Mutating a minibinder against the endonuclease YokF

The target is the SPBc2 prophage-derived endonuclease YokF: MTSHIVVAVYLCAATCQPQQLRVWDGDSFLIGMKHGSERVRVLGLDTAEIDGKCSYEIQMAKKAKRRLAELANGQRIQILRNGKDKYGRTLARVLVNGNDVSQILINEGLARPWHGHREPWC

The starting binder is: QHFLNFASLKIIFAFYKKLKKILKKLSKEEQKKIIDEVKANLVEFYKKNPVSSDDVMNFLRKILKKYSDALSADDIKNILMDLEDGLLKVEEQ

Backbone model:
Amino acid sequence: MTSHIVVAVYLCAATCQPQQLRVWDGDSFLIGMKHGSERVRVLGLDTAEIDGKCSYEIQMAKKAKRRLAELANGQRIQILRNGKDKYGRTLARVLVNGNDVSQILINEGLARPWHGHREPWC
Amino acid sequence: QHFLNFASLKIIFAFYKKLKKILKKLSKEEQKKIIDEVKANLVEFYKKNPVSSDDVMNFLRKILKKYSDALSADDIKNILMDLEDGLLKVEEQ
């Protein structure tokens, strides 16, 4: 059982380059397949945890993880980096074909707006 | 197989190190209780002769989930990411 879903994307800045992402859950992914890969925490949202306390949280987490992977797979991704957290993860806005993934997941009911702390899903 | 056991030991060592660091927020008595429980669970796990690093990772995930009241979701997530990264580093060598 793997901890993530692998998707192929085009990471775009000045140019677009093919890359693989490892989607960990609905708000976290890694860039690349090797050790030392950059860890990204998506700004603006709070998603349920894969290792949540109740079946509802676990199911919501699986849905958000799958949806983030579906949104990104095969698409042009921009990662707008804005600092790091205490774990060393890159905090970033993430755009899929110019659309903010946090807003998409919130609008689809798969995430909540981030208010500076996690809130219960159970 | 001895190579799998060696990789398992490195993962377990890294797991203990990271767990102890996070548990420093708790009283000494709570730290000892949790560490002793984790050790006991690991002894039982190894009696079943785990055969892969995936088996070890899945078991450690299960252990961390038991202490979700003492560990934040992000603490657990980042411990697991660190352990998986360590596995990749070993496999790339």

All structures here are computed, and each outcome is a predicted change in binding rather than a measurement.

The first mutant is R61Y/K65Y/E84Y/L88S. In the starting binder, Arg61 and Lys65 of helix 3 lie against the target's Asp51, with Arg61 forming a salt bridge. On helix 4, Glu84 pairs with target Arg22 and Leu88 rests on target His35. The mutant ranks far worse and cannot be placed reliably on the target. Losing two salt bridges while adding three bulky rings is a plausible cause, but the mutations cannot be separated.

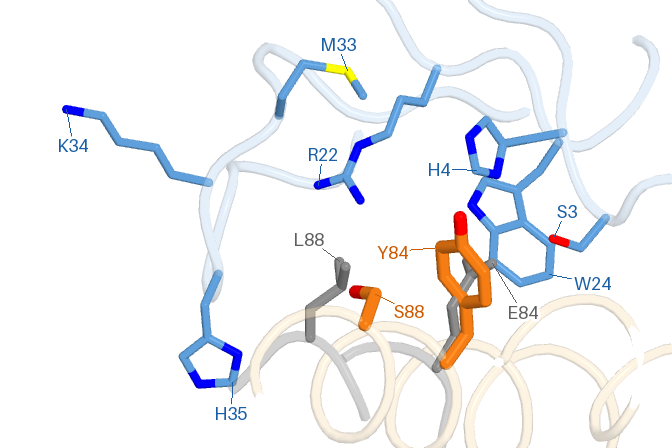
E84Y and L88S near target Arg22, Trp24 and His35, with old side chains in gray, new ones in orange and target residues in blue. In every panel, a dashed line is a polar contact in that particular model; only those that persist from model to model count as bonds in the text.

E84D shortens that same glutamate, which also touches the target's Trp24 and hydrogen-bonds to its His4. Predicted binding is essentially unchanged, and the starting design stays the incumbent. Aspartate gives up the His4 bond but keeps the Arg22 salt bridge and the Trp24 contact, suggesting that either acid can do the useful work here.

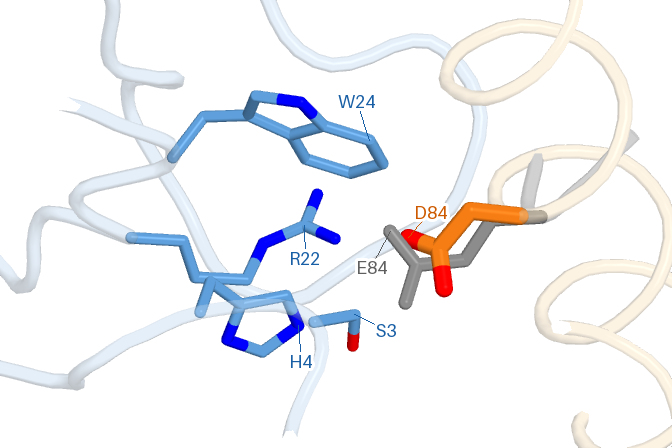
E84D beside target His4, Arg22 and Trp24.

L83A trims a helix 4 leucine that has no lasting contact with the target. Computed binding goes up, and this mutant becomes the incumbent. The alanine does not engage the target either, so the contacts offer no explanation. A smaller side chain might let the binder's helices settle differently.

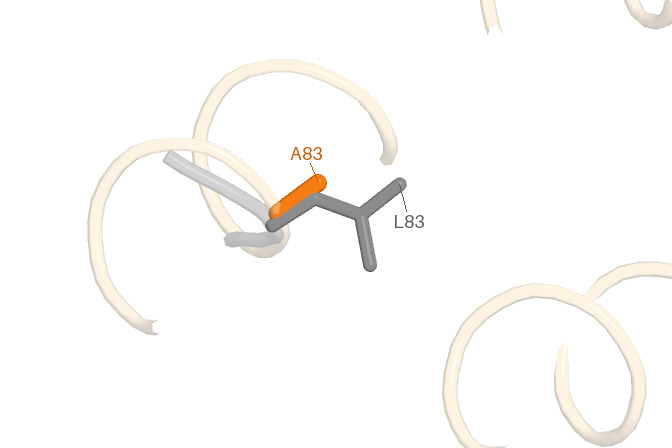
L83A, with no target residue near enough to show.

S72M/A73Q/D85L/E92Q alters helix 4 and the loop before it. Ser72 grazes target Tyr87, Ala73 lies on target Glu49, and Asp85 and Glu92 hydrogen-bond to the target loop around His35. The combination is predicted to weaken binding and is dropped. Leu85 finds target Leu30 but cannot replace the hydrogen bond, and Gln92 leaves the target altogether. The binder's Lys77 and Leu80 also come away from target Trp24. A looser hold on both the loop and the tryptophan probably accounts for the decline.

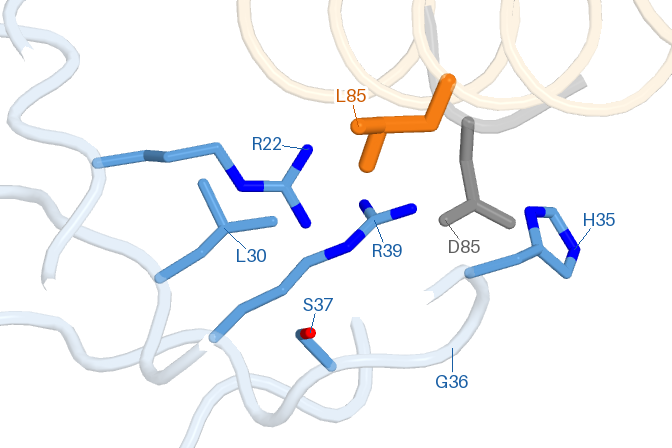
D85L near target Leu30, His35, Gly36 and Arg39.

S8Q/K18R/K21E/S68R changes three residues in helix 1 and one in helix 3, none in steady contact with the target. It ranks better, and all four mutations are carried forward. The new Arg68 hydrogen-bonds to the backbone of target Asp51 and lies against target Lys53, while the binder's Asp69 loses its salt bridge to that lysine. Binder Arg18 ends up near the like charge of target Arg39. The longer reach at position 68 is the most visible candidate for the gain, though it is not tested alone.

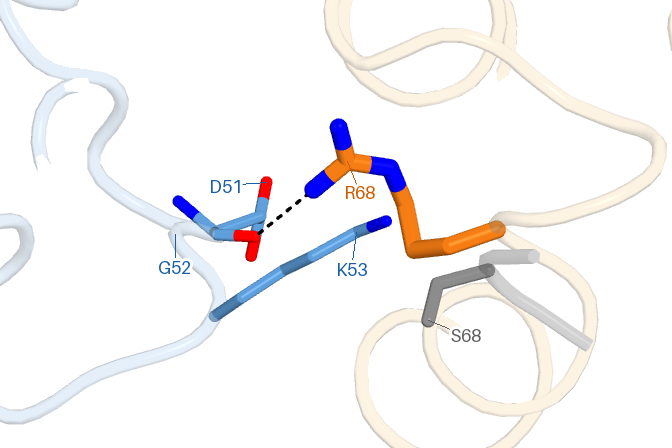
S68R beside target Asp51, Gly52 and Lys53.

N78A removes a helix 4 amide that lies against the target's Tyr87. The mutant ranks about level with the incumbent and is not kept. Alanine still touches the tyrosine, so the amide apparently adds little.

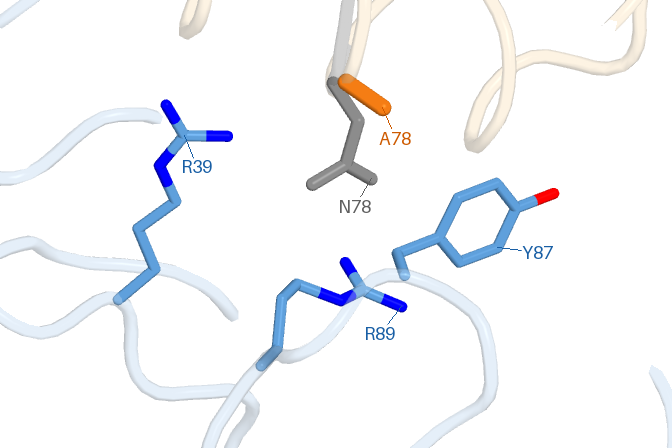
N78A near target Arg39, Tyr87 and Arg89.

K10Q/I12V/S53N changes two residues in helix 1 and one in helix 3, all without persistent target contacts. Predicted binding is improved, making this the new incumbent. None of the replacements settles on the target, and the only added contact is between binder Glu84 and target Met1. That is too little to explain the result, and any effect of these mutations is presumably indirect.

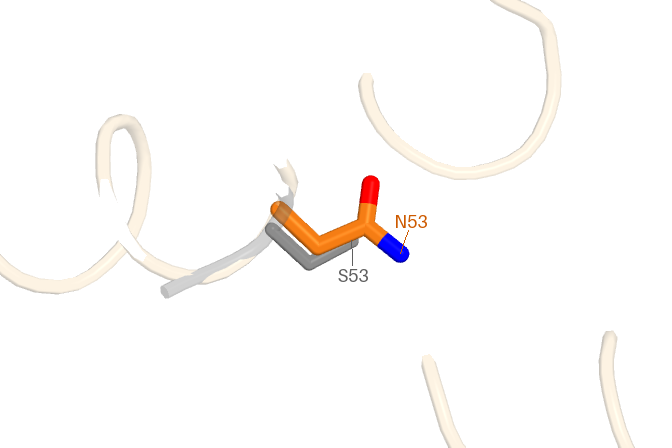
S53N, with no target residue within drawing distance.

In D54E/R68G/L88F/K89E, the original Asp54 and Arg68 of helix 3 hydrogen-bond to the target backbone at Met1 and Asp51, respectively, while Leu88 and Lys89 rest on target His35. Computed binding goes down, and the incumbent stands. Glu54 adds a bond to the backbone of target Thr2, Glu89 stays on His35, and Phe88 spreads across target Arg22, Met33, Lys34 and His35. Gly68, however, loses the Asp51 bond, and binder Met81 leaves target Leu30. Glycine also tends to destabilize helices, so these costs may outweigh the broader contact elsewhere.

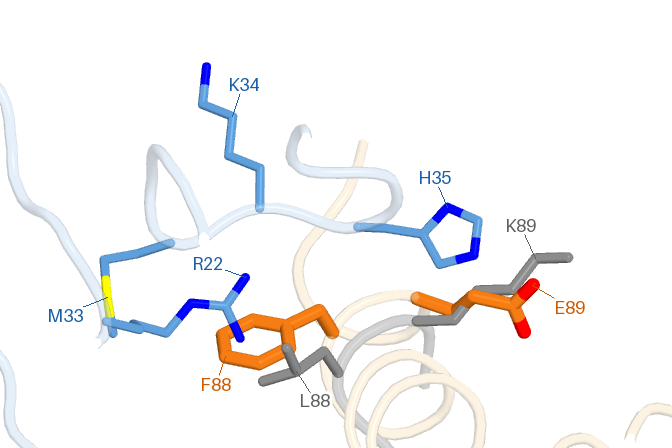
L88F and K89E against target Arg22, Met33, Lys34 and His35.

D74L/L88V/E92K touches both ends of helix 4. Asp74 forms salt bridges with target Arg89 and Arg118, while Leu88 and Glu92 contact target His35. Predicted binding is sharply reduced, and the mutations are discarded. Leu74 lies on target Tyr87 but leaves both arginines without their partner. Val88 stays on the His35 loop, whereas Lys92 loses it, perhaps repelled by target Lys34. Removing two acids that face basic residues is the likely problem.

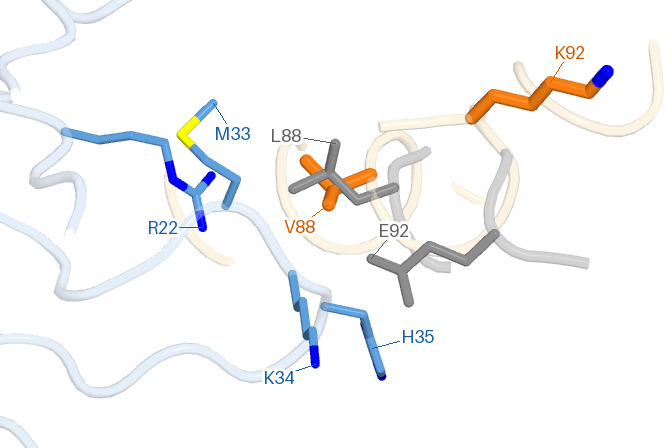
L88V and E92K near target Met33, Lys34 and His35.

R68Q/I76L/D85E/L88F makes fairly conservative exchanges. Arg68 bonds to the backbone of target Asp51, which Ile76 only brushes, and Leu88 lies on target His35. In the incumbent, Asp85 touches His35 too, bonds to the target's Gly36 backbone and pairs with its Arg39. This mutant ranks worse and is set aside. Gln68 preserves the backbone bond, Leu76 has no lasting contact, and Phe88 again covers a wider patch. Glu85 abandons the aspartate's partners for target Arg22, which binder Glu84 gives up. The longer acid may upset a well-matched set of charge pairs, so length could matter as well as charge.

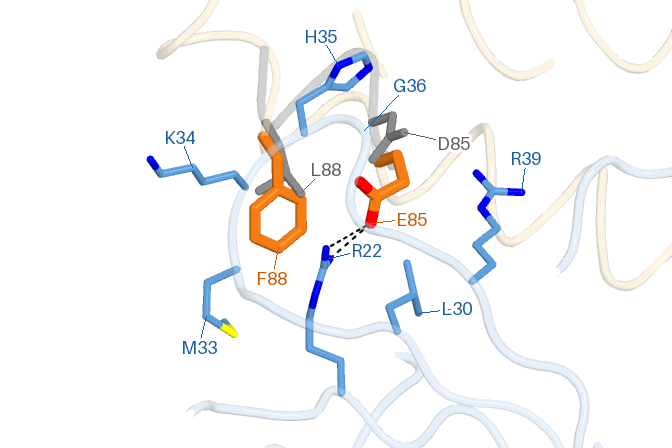
D85E and L88F among target Arg22, His35, Gly36 and Arg39.

K65Y/N78Q/L88T/E92Y replaces Lys65 on target Asp51, Asn78 on target Tyr87, and Leu88 and Glu92 on target His35. It is predicted to weaken binding, so nothing is carried forward. New hydrogen bonds join Tyr65 to target Asp51, Gln78 to target Arg39 and Thr88 to target Arg22. Yet Thr88 and Tyr92 now touch target Lys34 and no longer His35, and binder Asp74 loses its bridge to target Arg118. The new bonds seem to be poor compensation for the ones given up.

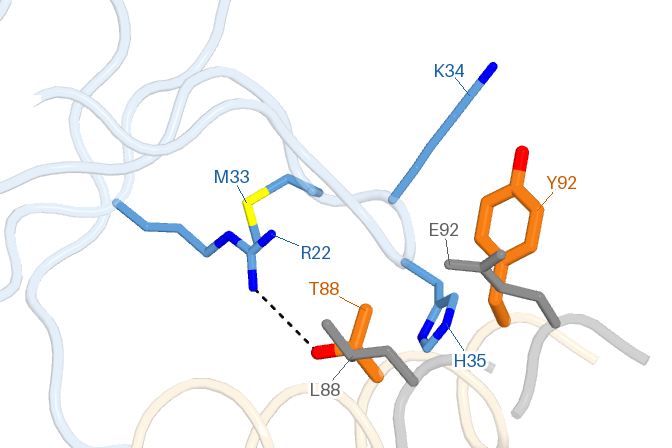
L88T and E92Y beside target Arg22, Lys34 and His35.

K65Y/K77T/D85H changes Lys65 at target Asp51, Asp85 at target Gly36 and Arg39, and Lys77 on helix 4. That last lysine lies along the target's Trp24, pairs with its Asp25 and Asp27, and hydrogen-bonds to its Ser28. Computed binding falls steeply, no dependable complex emerges, and the incumbent is retained. Tyr65 was compatible with a defined complex in the preceding mutant, so suspicion falls more on the other two mutations. Threonine in particular has neither the reach nor the charge to serve the two aspartates.

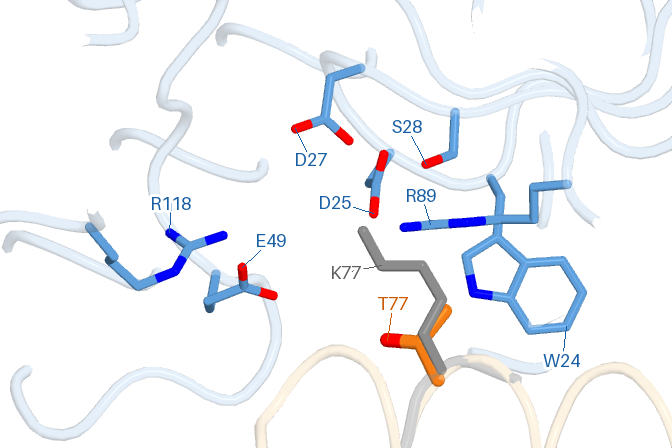
K77T near target Trp24, Asp25, Asp27 and Ser28.

K65L/S72Y/L80F replaces Lys65 beside target Asp51, Ser72 at the edge of target Tyr87, and Leu80 on target Trp24. It ranks far worse and is rejected. Leu65 still touches Asp51 but offers it no positive charge, Tyr72 only skims target Lys86, and Phe80 makes scant contact with the tryptophan. The bridge from binder Asp74 to target Arg118 also disappears. The larger rings may keep helix 4 from seating properly, though the contacts do not single out a cause.

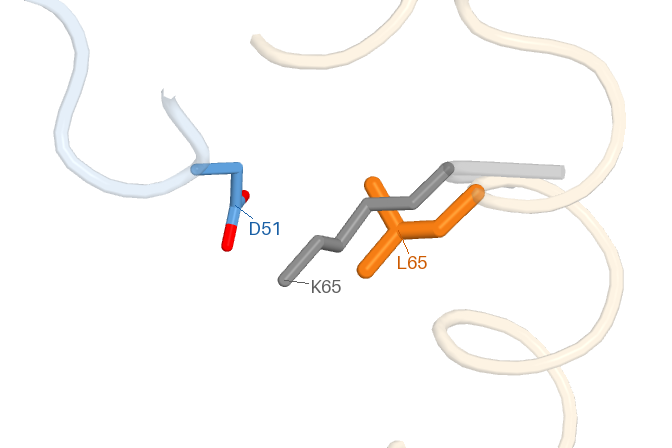
K65L next to target Asp51.

K65L/D74A/K77D/L88F alters Lys65 on target Asp51, Leu88 on target His35, and the two residues that pair with the target's central charges: Asp74 with Arg89 and Arg118, and Lys77 with Asp25 and Asp27. Predicted binding is greatly reduced, leaving the incumbent in place. Leu65 keeps its contact and Phe88 widens its own, but Ala74 retains only a touch on target Tyr87. Asp77 puts a negative charge near target Asp25 and Glu49. Trading salt bridges for repulsion is very likely the main cost.

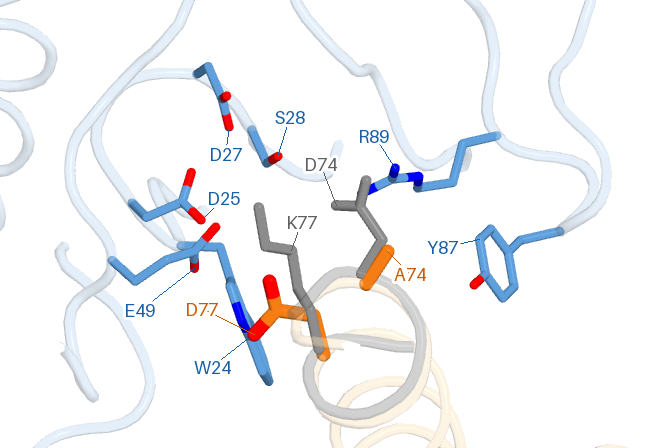
K77D and D74A near target Asp25, Asp27, Glu49, Tyr87 and Arg89.

L87D puts an acid in place of a helix 4 leucine that rests on the target's Met1. Computed binding goes down, and the leucine is kept. The aspartate makes no stable target contact, and the effects spread along the helix: binder Met81 leaves target Leu30, and binder Asp85 loses target Arg39. With only one mutation involved, this is good evidence that the position prefers leucine, probably because a nonpolar side chain suits the methionine and helps hold the helix in place.

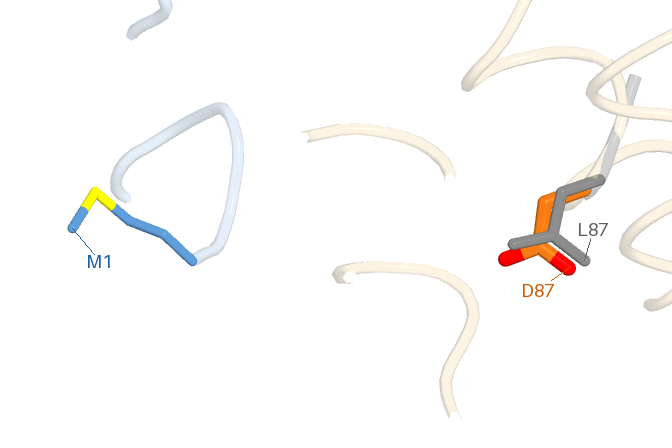
L87D beside target Met1.

R61L/K77R/N78K/K89L changes Arg61, which pairs with target Asp51, Lys77 at target Asp25 and Asp27, Asn78 on target Tyr87, and Lys89 on target His35. The mutant ranks far worse, has no reliable position on the target and is not adopted. Leu61 cannot form a salt bridge, Arg77 may be too bulky for the lysine's site, and Lys78 would add positive charge near target Arg39 and Arg89. Any of these could contribute.

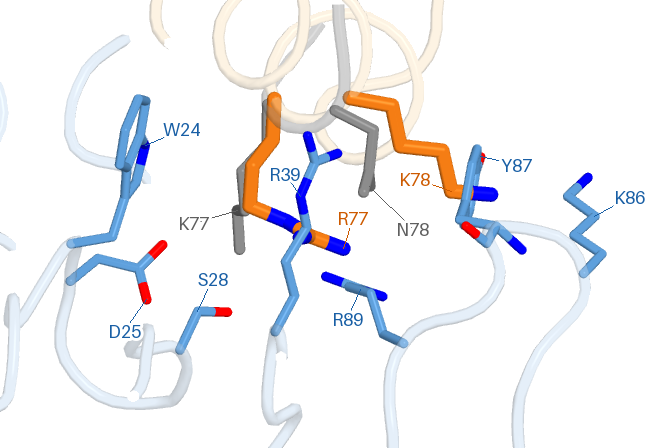
K77R and N78K laid onto the earlier design's pose, near target Trp24, Asp25, Arg39, Tyr87 and Arg89.

The best design combines L83A, S8Q/K18R/K21E/S68R and K10Q/I12V/S53N. It ranks far better than the start, and its interface is predicted with confidence. Its sequence is: QHFLNFAQLQIVFAFYKRLKEILKKLSKEEQKKIIDEVKANLVEFYKKNPVSNDDVMNFLRKILKKYRDALSADDIKNILMDAEDGLLKVEEQ

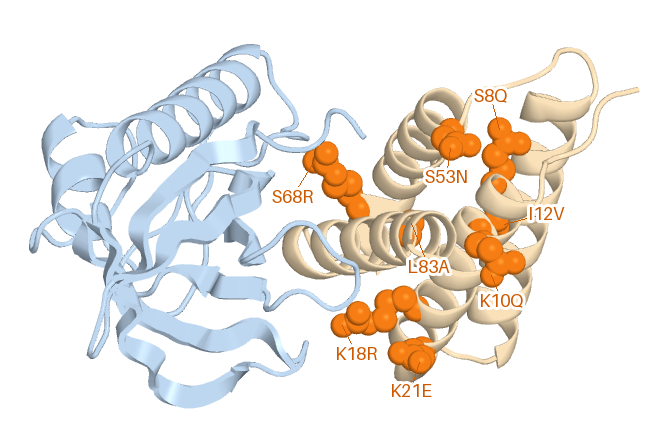
The whole final complex, with the target in pale blue, the binder in pale orange and the side chains that differ from the start as orange spheres.

Against YokF, the predictions favor a binder whose helix 4 matches the target's charges closely. That means a lysine at binder position 77 for target Asp25 and Asp27, and an aspartate at 74 for target Arg89 and Arg118. Every mutant altering either ranks far worse, though always with other mutations alongside. Further along, the favored residues are either acid at 84 for target Arg22, aspartate at 85 for target Gly36 and Arg39, and glutamate at 92 for target His35. Nonpolar binder residues fill in between, with Leu80 and Met81 on target Trp24, Leu87 on target Met1 and Leu88 on target His35, while position 78 tolerates alanine. On helix 3, the predictions favor keeping Arg61, Lys65 and Arg68 around target Asp51.

They argue against removing or reversing the paired charges, placing an acid at 87, or adding aromatic bulk simply to enlarge the interface, since no mutant with a new ring ranks better. All the predicted gains come from positions that had no steady target contact, including the change to alanine at 83, so the more promising course is to preserve the central pairings and vary the residues around and behind them.